# A nanobody on UPF0311 protein KA514_01465, one residue at a time

Our target is UPF0311 protein KA514_01465 from Cytophagaceae, possibly a single domain of it; the UPF label marks a family whose function is uncharacterized.

Target sequence: MELKLFIEAEIILGEVHDLGNRRIVRVMGGKFWSAELNGTILEGGGDWQNILSDGVVEIDTRYTLKTDDGALIYLTNQGLRDGGYMRTFSRFESNDARYAWVNKRLFVSDGAKVDGVVKHKFYEVK

The binder is a nanobody, a single antibody domain that reaches its target mainly through three loops, CDR1, CDR2 and CDR3. Residues are numbered sequentially along each chain, not by an antibody scheme.

Starting binder sequence: QVQLQESGGGLVQPGGSLRLSCAASGSIDSSFIMGWYRQDPGKGRELVALITYRGLTVYAGSVKGRFTISRDNAKNTVYLEMSSLKPEDTAVYYCNAFSTSESDYRIDFWGQGTQVTVSS

Folding the sequences together gives this model.
């Protein structure tokens, strides 16, 4: 089993709705790229975080990518953050024939906060 | 502590242009996202535009293509170039700077606001 880099992304987070252990963080937008696939992250997504008693954050993020060639790709991204450790399972969905192959693959990501944004590298599990 | 000072608001006719400026001082660094919100009396604040330290931008749909946000990191100043102004753009415009901690807790700083009025 091998990991192949699919895309990288930078995500701008926004408004926070804090209910204690539940924290909902809005996704305001961003960009994603690779050698062959580029585009923007649409507004309207969010991260439905669950903050555990030891401070670990369960990540549950959803947002939509729009490719420069006009396709939509939906992302769900679930995992853990603990300090500088951020790792997720990722699913991508698209009804565009150019990208529908992502429906049949599993992905993982490596994440970090850098310069006020969340950065992710998404890897296909081969 | 971060202090924000806006300037550049005023009265303009429909189709006109304005440039807003917001100078930040204090403990601001590369983790801060800066931007503009606007508010009509009796309503909540509405996002207009955001810009990151490295220049990634987000715009509200209602202003996309008409407004341009930019940032001079050496001066800790953010600008909003507003063109093709409409009466619906009339509002108090607030400069915002925010940073999230490692726990995603957001700490916001706000300016006092500058009035933009678009009227014939």
């Amino acid at each position: 089993m091998e990991l192949k880099l699919f895309i990288e992304a930078e995500i701008i987070l926004g408004e926070v709705h804090d209910l204690g252990n539940r924290r909902i963080v809005r996704v305001m937008g961003g960009k994603f790229w690779s050698a062959e696939l580029n585009g923007t992250i649409l507004e309207g997504g969010g991260d439905w975080q669950n903050i555990l008693s030891d401070g670990v954050v369960e990540i549950d993020t959803r947002y939509t990518l729009k490719t420069d060639d006009g396709a939509l790709i939906y992302l769900t991204n679930q995992g853990l953050r603990d300090g500088g450790y951020m790792r997720t399972f990722s699913r991508f969905e698209s009804n565009d024939a150019r990208y529908a192959w992502v429906n049949k693959r599993l992905f993982v990501s490596d994440g970090a906060k850098v310069d006020g944004v969340v950065k992710h590298k998404f890897y296909e599990v081969k | 502590q971060v202090q924000l000072q806006e300037s550049g608001g005023g009265l303009v006719q429909p189709g006109g242009s304005l440039r807003l400026s917001c100078a930040a001082s204090g403990s601001i660094d590369s983790s801060f996202i800066m931007g503009w919100y606007r508010q009509d009396p009796g309503k909540g604040r509405e996002l207009v535009a955001l810009i990151t330290y490295r220049g990634l931008t987000v715009y509200a749909g209602s202003v996309k293509g008409r407004f341009t946000i930019s940032r001079d990191n050496a001066k800790n100043t953010v600008y909003l170039e507003m063109s093709s102004l409409k009466p619906e753009d009339t509002a108090v415009y607030y400069c915002n700077a925010f940073s999230t901690s490692e726990s995603d807790y957001r700490i916001d700083f706000w300016g006092q606001g500058t009035q933009v009025t678009v009227s014939s």

The site is mostly strands, and its chemistry is mixed. The target offers nonpolar side chains at I12, L13, V16, M28 and V117, basic ones at R23, R81 and K113, and an acid, D115, in a loop beside G116.

In the starting model, binder CDR2 covers much of the nonpolar part: L50 and V58 meet target M28, T52 meets I12 and V117, and L56 lies over I12, G30 and K31. Binder R54 forms a salt bridge with target D115, and S30 in CDR1 hydrogen-bonds to the same acid. In CDR3, binder D104 pairs with target R81 and K113, while R106 hydrogen-bonds to the backbone of G14.

The structures are computed, and so are the outcomes: each one comes from comparing a prediction model's interface scores, not from an experiment. We take one mutant at a time, always against the working design, meaning the best so far.

## 1. S103→G

The first mutant replaces S103, in binder CDR3. In terms of predicted binding, S103→G is neither a gain nor a loss relative to the working design, which stays as it is.

S103 uses its backbone to hydrogen-bond to target R23. In the mutant, G103's backbone bonds to target K113 instead. Around it, binder S101 and E102 lose their backbone bonds to K113 and R81, while D104 gains a salt bridge with R23 and L56 reaches E10. The serine side chain has no listed role, so losing it may cost little.

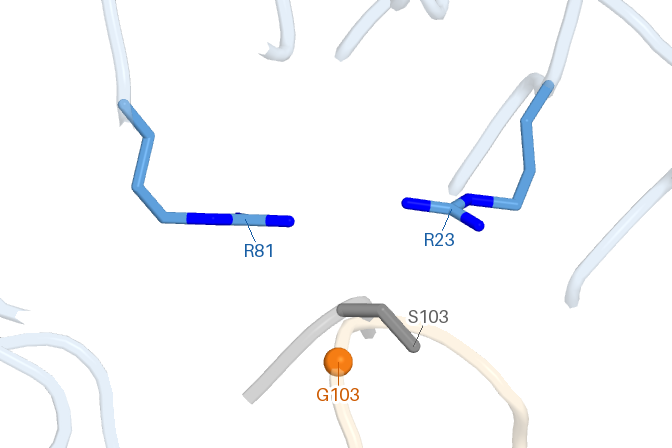
Close-up of S103→G with target residues R23 and R81; the old side chain is gray, the new one orange and the target's residues blue. The close-ups each come from a single predicted structure, whose polar contacts are dashed; the text goes by what most predictions agree on, which may be fewer bonds.

## 2. S30→L

Now to CDR1, where S30 sits by the target's acidic loop. The modelled interface with the target after S30→L is plausibly as stable as before, so the serine stays.

S30 hydrogen-bonds to target D115. L30 cannot do that with its nonpolar side chain, but it rests against the same residue. One contact seems to stand in for the other, though leucine is no natural partner for an acid.

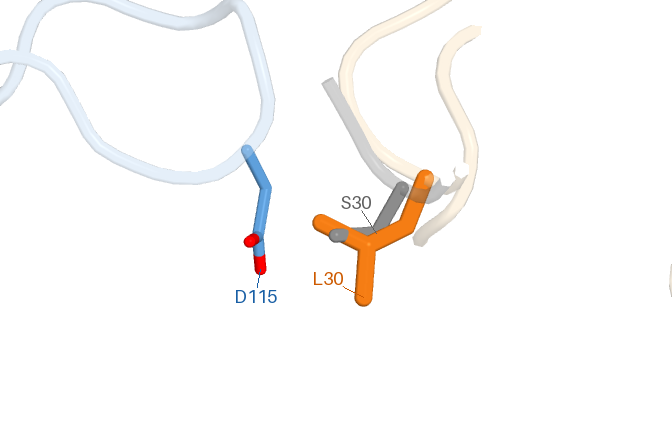
Close-up of S30→L with target residue D115.

## 3. F98→Y

This replacement is in CDR3 and amounts to one added hydroxyl. It would seem that F98→Y leaves predicted affinity for the target higher, and Y98 joins the working design.

F98 makes only slight contact with target L13. Y98 hydrogen-bonds to the backbone of L13 and lies against G14. Elsewhere, binder Y53 comes to rest against target D115. The likely reason is that tyrosine keeps the aromatic ring and adds a polar group that can hydrogen-bond.

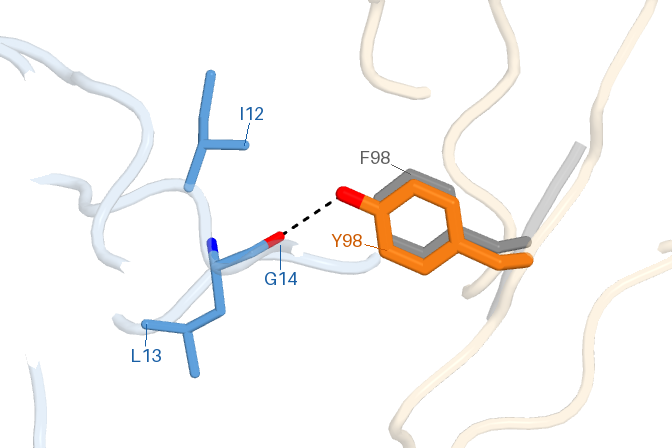
Close-up of F98→Y with target residues I12, L13 and G14.

## 4. R106→Y

R106 is near the end of CDR3, beside the same target strand. In the R106→Y variant, the modelled interaction with the target is preserved, and the working design keeps its arginine.

R106 hydrogen-bonds to the backbone of target G14 and lies along G14 and V16. Y106 loses that bond but covers G14, E15 and V16. Binder Y98 also gains contact with L13, while Y53 lets go of D115. The broader contact of an aromatic ring may make up for the lost hydrogen bond.

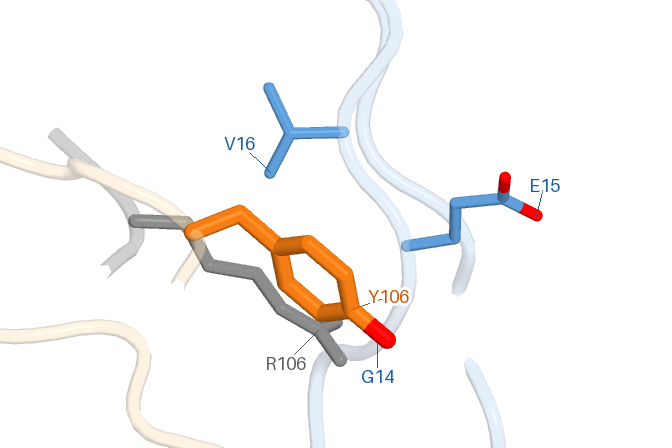
Close-up of R106→Y with target residues G14, E15 and V16.

## 5. R54→K

In CDR2, one basic residue replaces another. Swapping in R54→K is expected to leave the binder an equally good binder of the target, and R54 stays.

R54 forms a salt bridge with target D115 and lies against it, with the like charge of target K119 nearby. K54 keeps the salt bridge, but the broader contact with D115 is gone. The shared positive charge is probably what counts here.

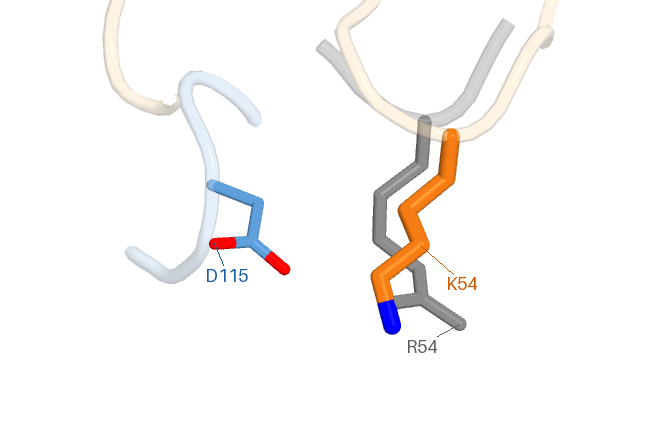
Close-up of R54→K with target residue D115.

## 6. S31→A

Back in CDR1, this mutant trims a hydroxyl from S30's neighbor. In terms of predicted binding, S31→A is neither a gain nor a loss relative to the working design, which is unchanged.

S31 only grazes target D115 and G116, and A31 does the same. The hydroxyl makes no listed hydrogen bond, so its removal plausibly matters little.

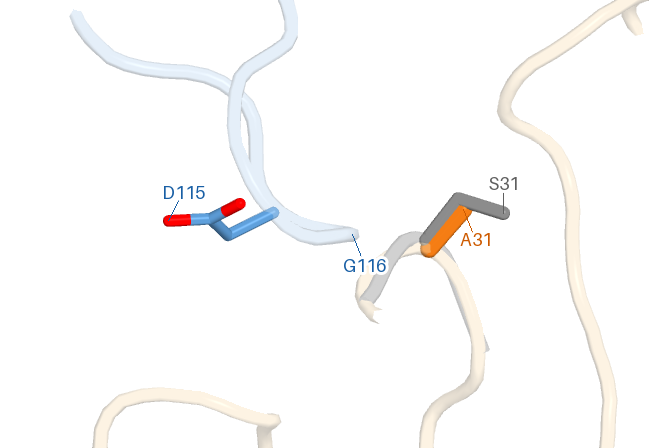
Close-up of S31→A with target residues D115 and G116.

## 7. L56→F

L56 belongs to the nonpolar patch of CDR2. The modelled interface with the target after L56→F is plausibly less stable, so leucine is retained.

Here the contacts do not explain the result. L56 touches target I12, G30 and K31, and F56 touches the same three. Phenylalanine is larger and aromatic, and it may fit less comfortably in that space, but the contact list cannot confirm it.

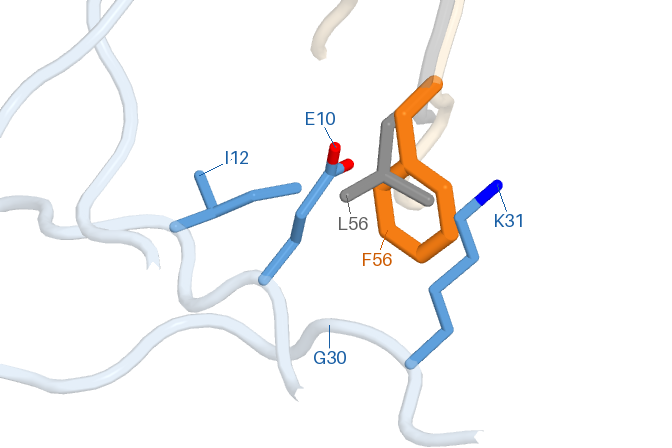
Close-up of L56→F with target residues E10, I12, G30 and K31.

## 8. S103→D

We return to position 103, this time with an acid. It would seem that S103→D leaves predicted affinity for the target higher, and D103 enters the working design alongside Y98.

The listed contact is the same before and after: a hydrogen bond from the binder's backbone at 103 to target R23. The new side chain has no salt bridge of its own in the model. Still, aspartate brings a negative charge to a neighborhood with basic R23 and R81, and general attraction between opposite charges may be the source of the gain.

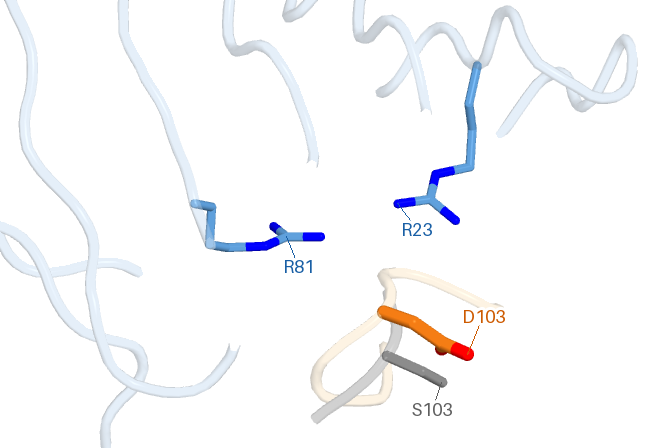
Close-up of S103→D with target residues R23 and R81.

## 9. D104→T

Next door, this mutant removes an acid. In the D104→T variant, the modelled interaction with the target is weakened, and D104 remains.

D104 forms salt bridges with target R81 and K113 and hydrogen-bonds to Q49. T104 has none of these, only light contact with D18 and R23. Binder T100 also loses its hydrogen bond to K113. Threonine is polar but uncharged, so it cannot pair with the target's basic residues as aspartate does.

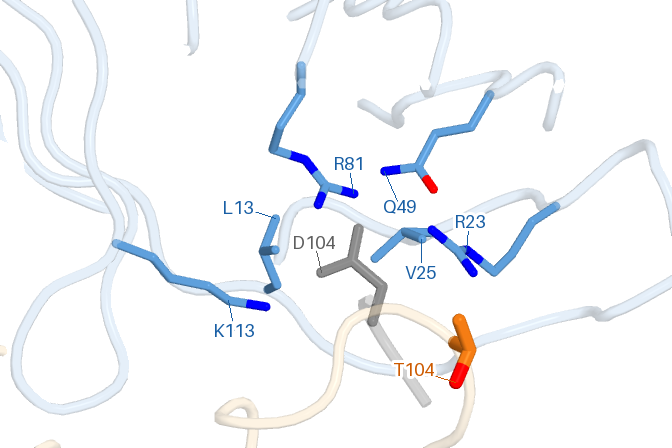
Close-up of D104→T with target residues L13, R23, V25, Q49, R81 and K113.

## 10. Y98→I

Position 98 comes up again, now with a branched nonpolar side chain. Swapping in Y98→I is expected to leave the binder a much weaker binder of the target, so Y98 stays.

Y98 hydrogen-bonds to the backbone of target L13 and rests against L13 and G14. I98 keeps only slight contact with G14, E15 and V16, and the whole modelled pose shifts. Binder I33 and T100 pick up contacts with target G116, but T100 loses K113, D103 loses its backbone bond to R23, and L56 loses G30. Isoleucine has neither the ring nor the hydroxyl, which probably accounts for much of the drop.

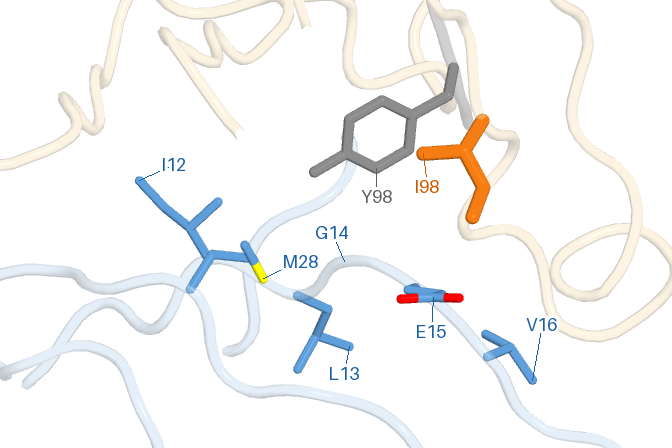
Close-up of Y98→I with target residues I12, L13, G14, E15, V16 and M28.

## 11. T100→I

The same kind of side chain now goes in two positions along CDR3. In terms of predicted binding, T100→I is an improvement over the working design, which now carries Y98, D103 and I100.

T100 hydrogen-bonds to target K113. I100 gives that up and settles against L13. Binder S30 also gains a backbone-to-backbone hydrogen bond with G116. A nonpolar side chain suits nonpolar L13, and that contact seems to be worth more than the lost hydrogen bond.

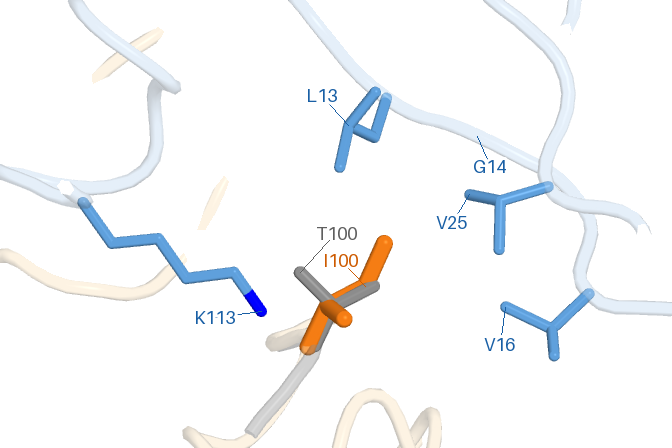
Close-up of T100→I with target residues L13, G14, V16, V25 and K113.

## 12. Y98→Q

Position 98 once more, this time with a polar side chain that has no ring. The modelled interface with the target after Y98→Q is plausibly far less stable, and tyrosine is kept.

Y98's hydrogen bond to the L13 backbone and its contacts with L13 and G14 give way to a light touch on L13. Binder R106 gains contact with G14, but S30 loses its contact with D115 and its backbone bond to G116, and Y53 loses D115. Glutamine could hydrogen-bond in principle, yet none is modelled here. Polarity without an aromatic ring does not seem to be enough.

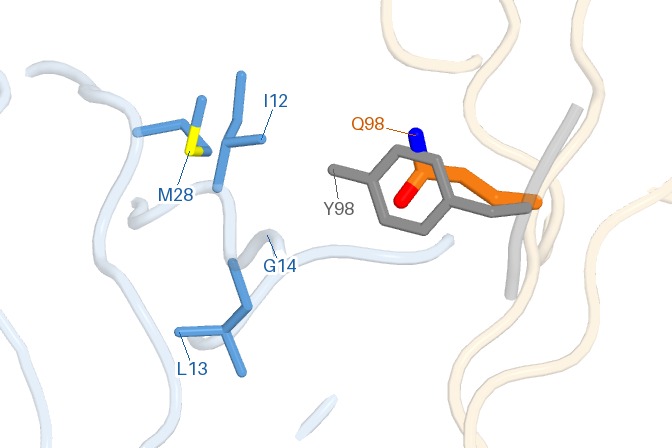
Close-up of Y98→Q with target residues I12, L13, G14 and M28.

## 13. S30→H

We go back to CDR1 and the acidic loop. It would seem that S30→H leaves predicted affinity for the target where it was, so S30 stays.

Both S30 and H30 hydrogen-bond to target D115 and rest against it. The mutant loses the backbone-to-backbone bond with G116, and binder Y53 loses its contact with D115. Histidine is polar, like serine, and can hold on to D115, which may offset those losses.

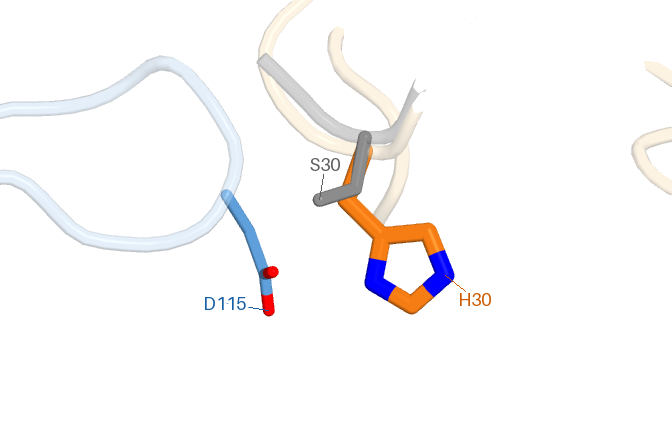
Close-up of S30→H with target residue D115.

## 14. S101→M

This CDR3 replacement puts a long nonpolar side chain where a small polar one was. In the S101→M variant, the modelled interaction with the target is preserved, and the working design does not change.

The residue's contact is a backbone hydrogen bond to target K113, and M101 keeps it. Binder L56 also reaches E10, and I100 reaches V16, with no clear benefit. Since the listed contact comes from the backbone, the identity of the side chain probably matters less.

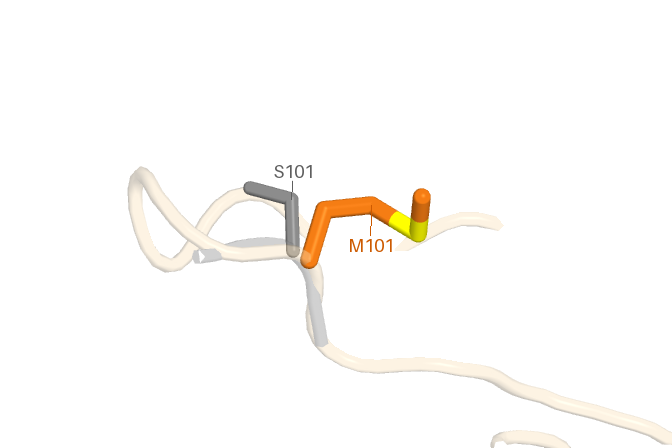
Close-up of S101→M, with no target residue close enough to be drawn.

## 15. Y105→T

Y105 lies between D104 and R106 in CDR3. Swapping in Y105→T is expected to leave the binder an equally good binder of the target, and Y105 stays.

Y105 has only light contact with target D18 and R23, and T105 has no steady contact at all. Binder S30 also loses its backbone bond to G116. A large aromatic side chain that does so little at the interface can plausibly be cut down at little cost.

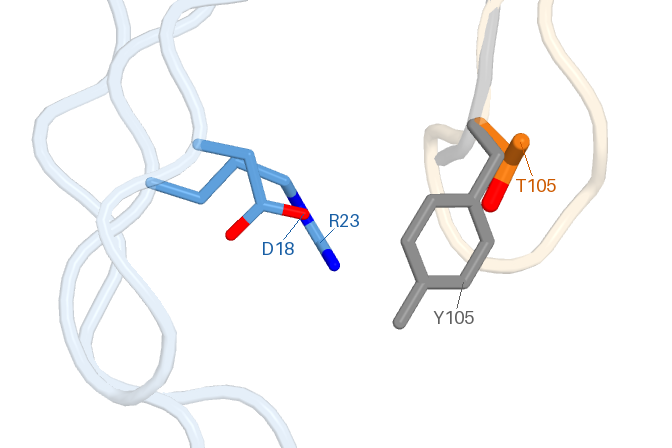
Close-up of Y105→T with target residues D18 and R23.

## 16. Y53→W

In CDR2, one aromatic residue replaces another. In terms of predicted binding, Y53→W is neither a gain nor a loss relative to the working design, so tyrosine remains.

Y53 rests against target D115, and so does W53. Both are large aromatic side chains, which may be why the contact survives the exchange.

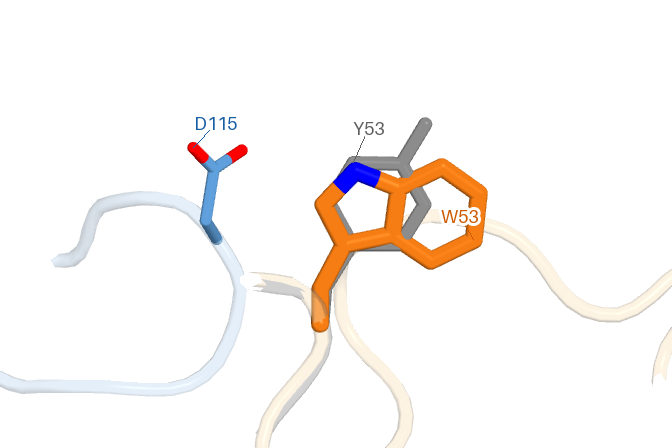
Close-up of Y53→W with target residue D115.

## 17. S101→G

Position 101 returns, now with no side chain beyond a hydrogen. The modelled interface with the target after S101→G is plausibly as stable as before, and S101 is kept.

G101 makes the same backbone hydrogen bond to target K113 as S101 does. Along with the methionine mutant, this suggests that the backbone does the work here.

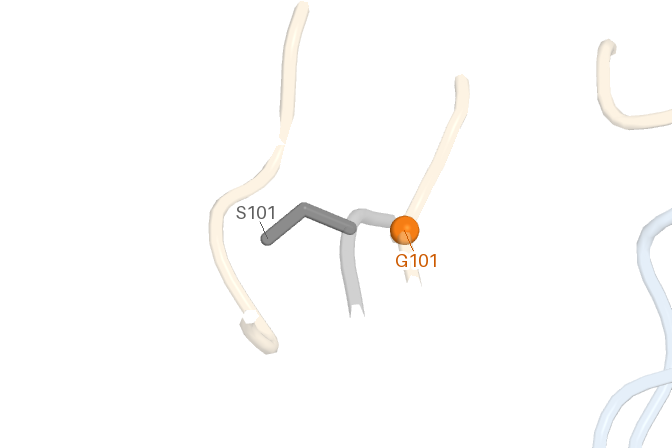
Close-up of S101→G, with no target residue close enough to be drawn.

## 18. T52→A

T52 sits in the middle of CDR2, facing the nonpolar patch. It would seem that T52→A leaves predicted affinity for the target higher, and A52 enters the working design.

T52 touches target I12 and V117, while A52 touches only I12. But binder I33 and L50 now reach I12 as well, and L56 reaches E10. S30 loses its backbone bond to G116. The smaller alanine may leave room for its larger nonpolar neighbors to share I12.

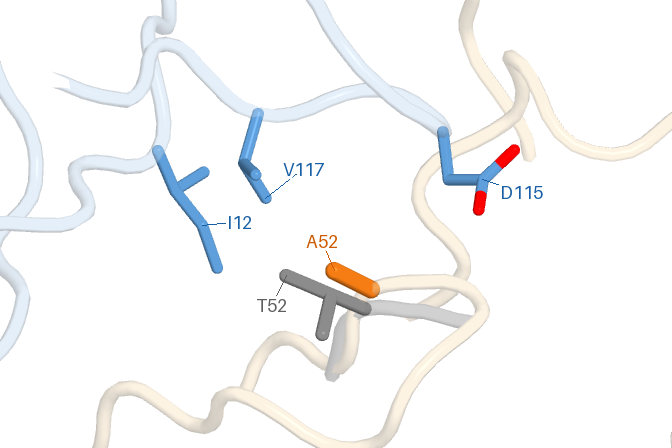
Close-up of T52→A with target residues I12, D115 and V117.

## Where the working design ends up

The overall best is the starting nanobody with F98→Y + S103→D + T100→I + T52→A. It is predicted to bind far better than the start, and its interface is modelled with confidence. Whether it binds in reality is unknown.

Final binder sequence: QVQLQESGGGLVQPGGSLRLSCAASGSIDSSFIMGWYRQDPGKGRELVALIAYRGLTVYAGSVKGRFTISRDNAKNTVYLEMSSLKPEDTAVYYCNAYSISEDDYRIDFWGQGTQVTVSS

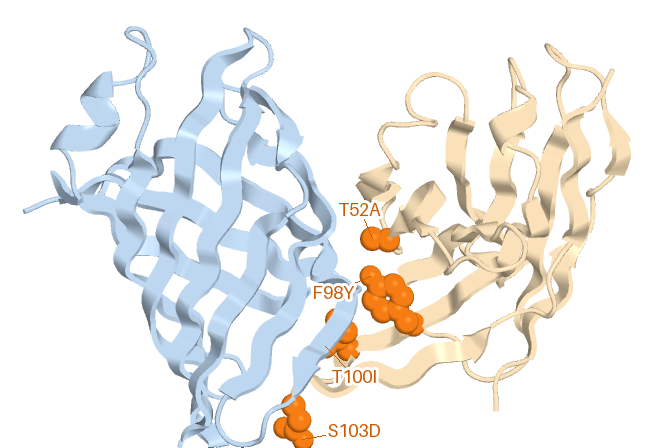
The whole final complex, with the target in pale blue, the binder in pale orange and the side chains that differ from the start as orange spheres.

## What this target wants from a binder

The predictions favor tyrosine at binder position 98 above all. Phenylalanine lacks the hydroxyl and does less well; isoleucine and glutamine lack the ring and do far worse. The best reading is that target L13 and G14 want an aromatic ring and a hydrogen bond together.

Next comes negative charge facing the target's basic R23, R81 and K113. D104 is worth keeping, since uncharged threonine weakens the prediction. Aspartate at 103 helps too, where glycine changes nothing, though the contacts do not show why.

Over the nonpolar patch, the predictions favor a fitted surface: isoleucine at 100 against L13, small alanine at 52, and leucine at 56, where the bulkier phenylalanine does worse. L50 and V58 also contribute contacts here, but they were never varied.

Facing target D115, a positive charge at 54 fits, as arginine or lysine, and so does a large aromatic at 53. Position 30 accepts serine, leucine or histidine about equally. Positions 31, 101, 105 and 106 also tolerated the replacements tried, so they offer freedom to adjust other properties.

What to avoid, on these predictions, is losing the ring at 98, removing the acid at 104, or crowding position 56.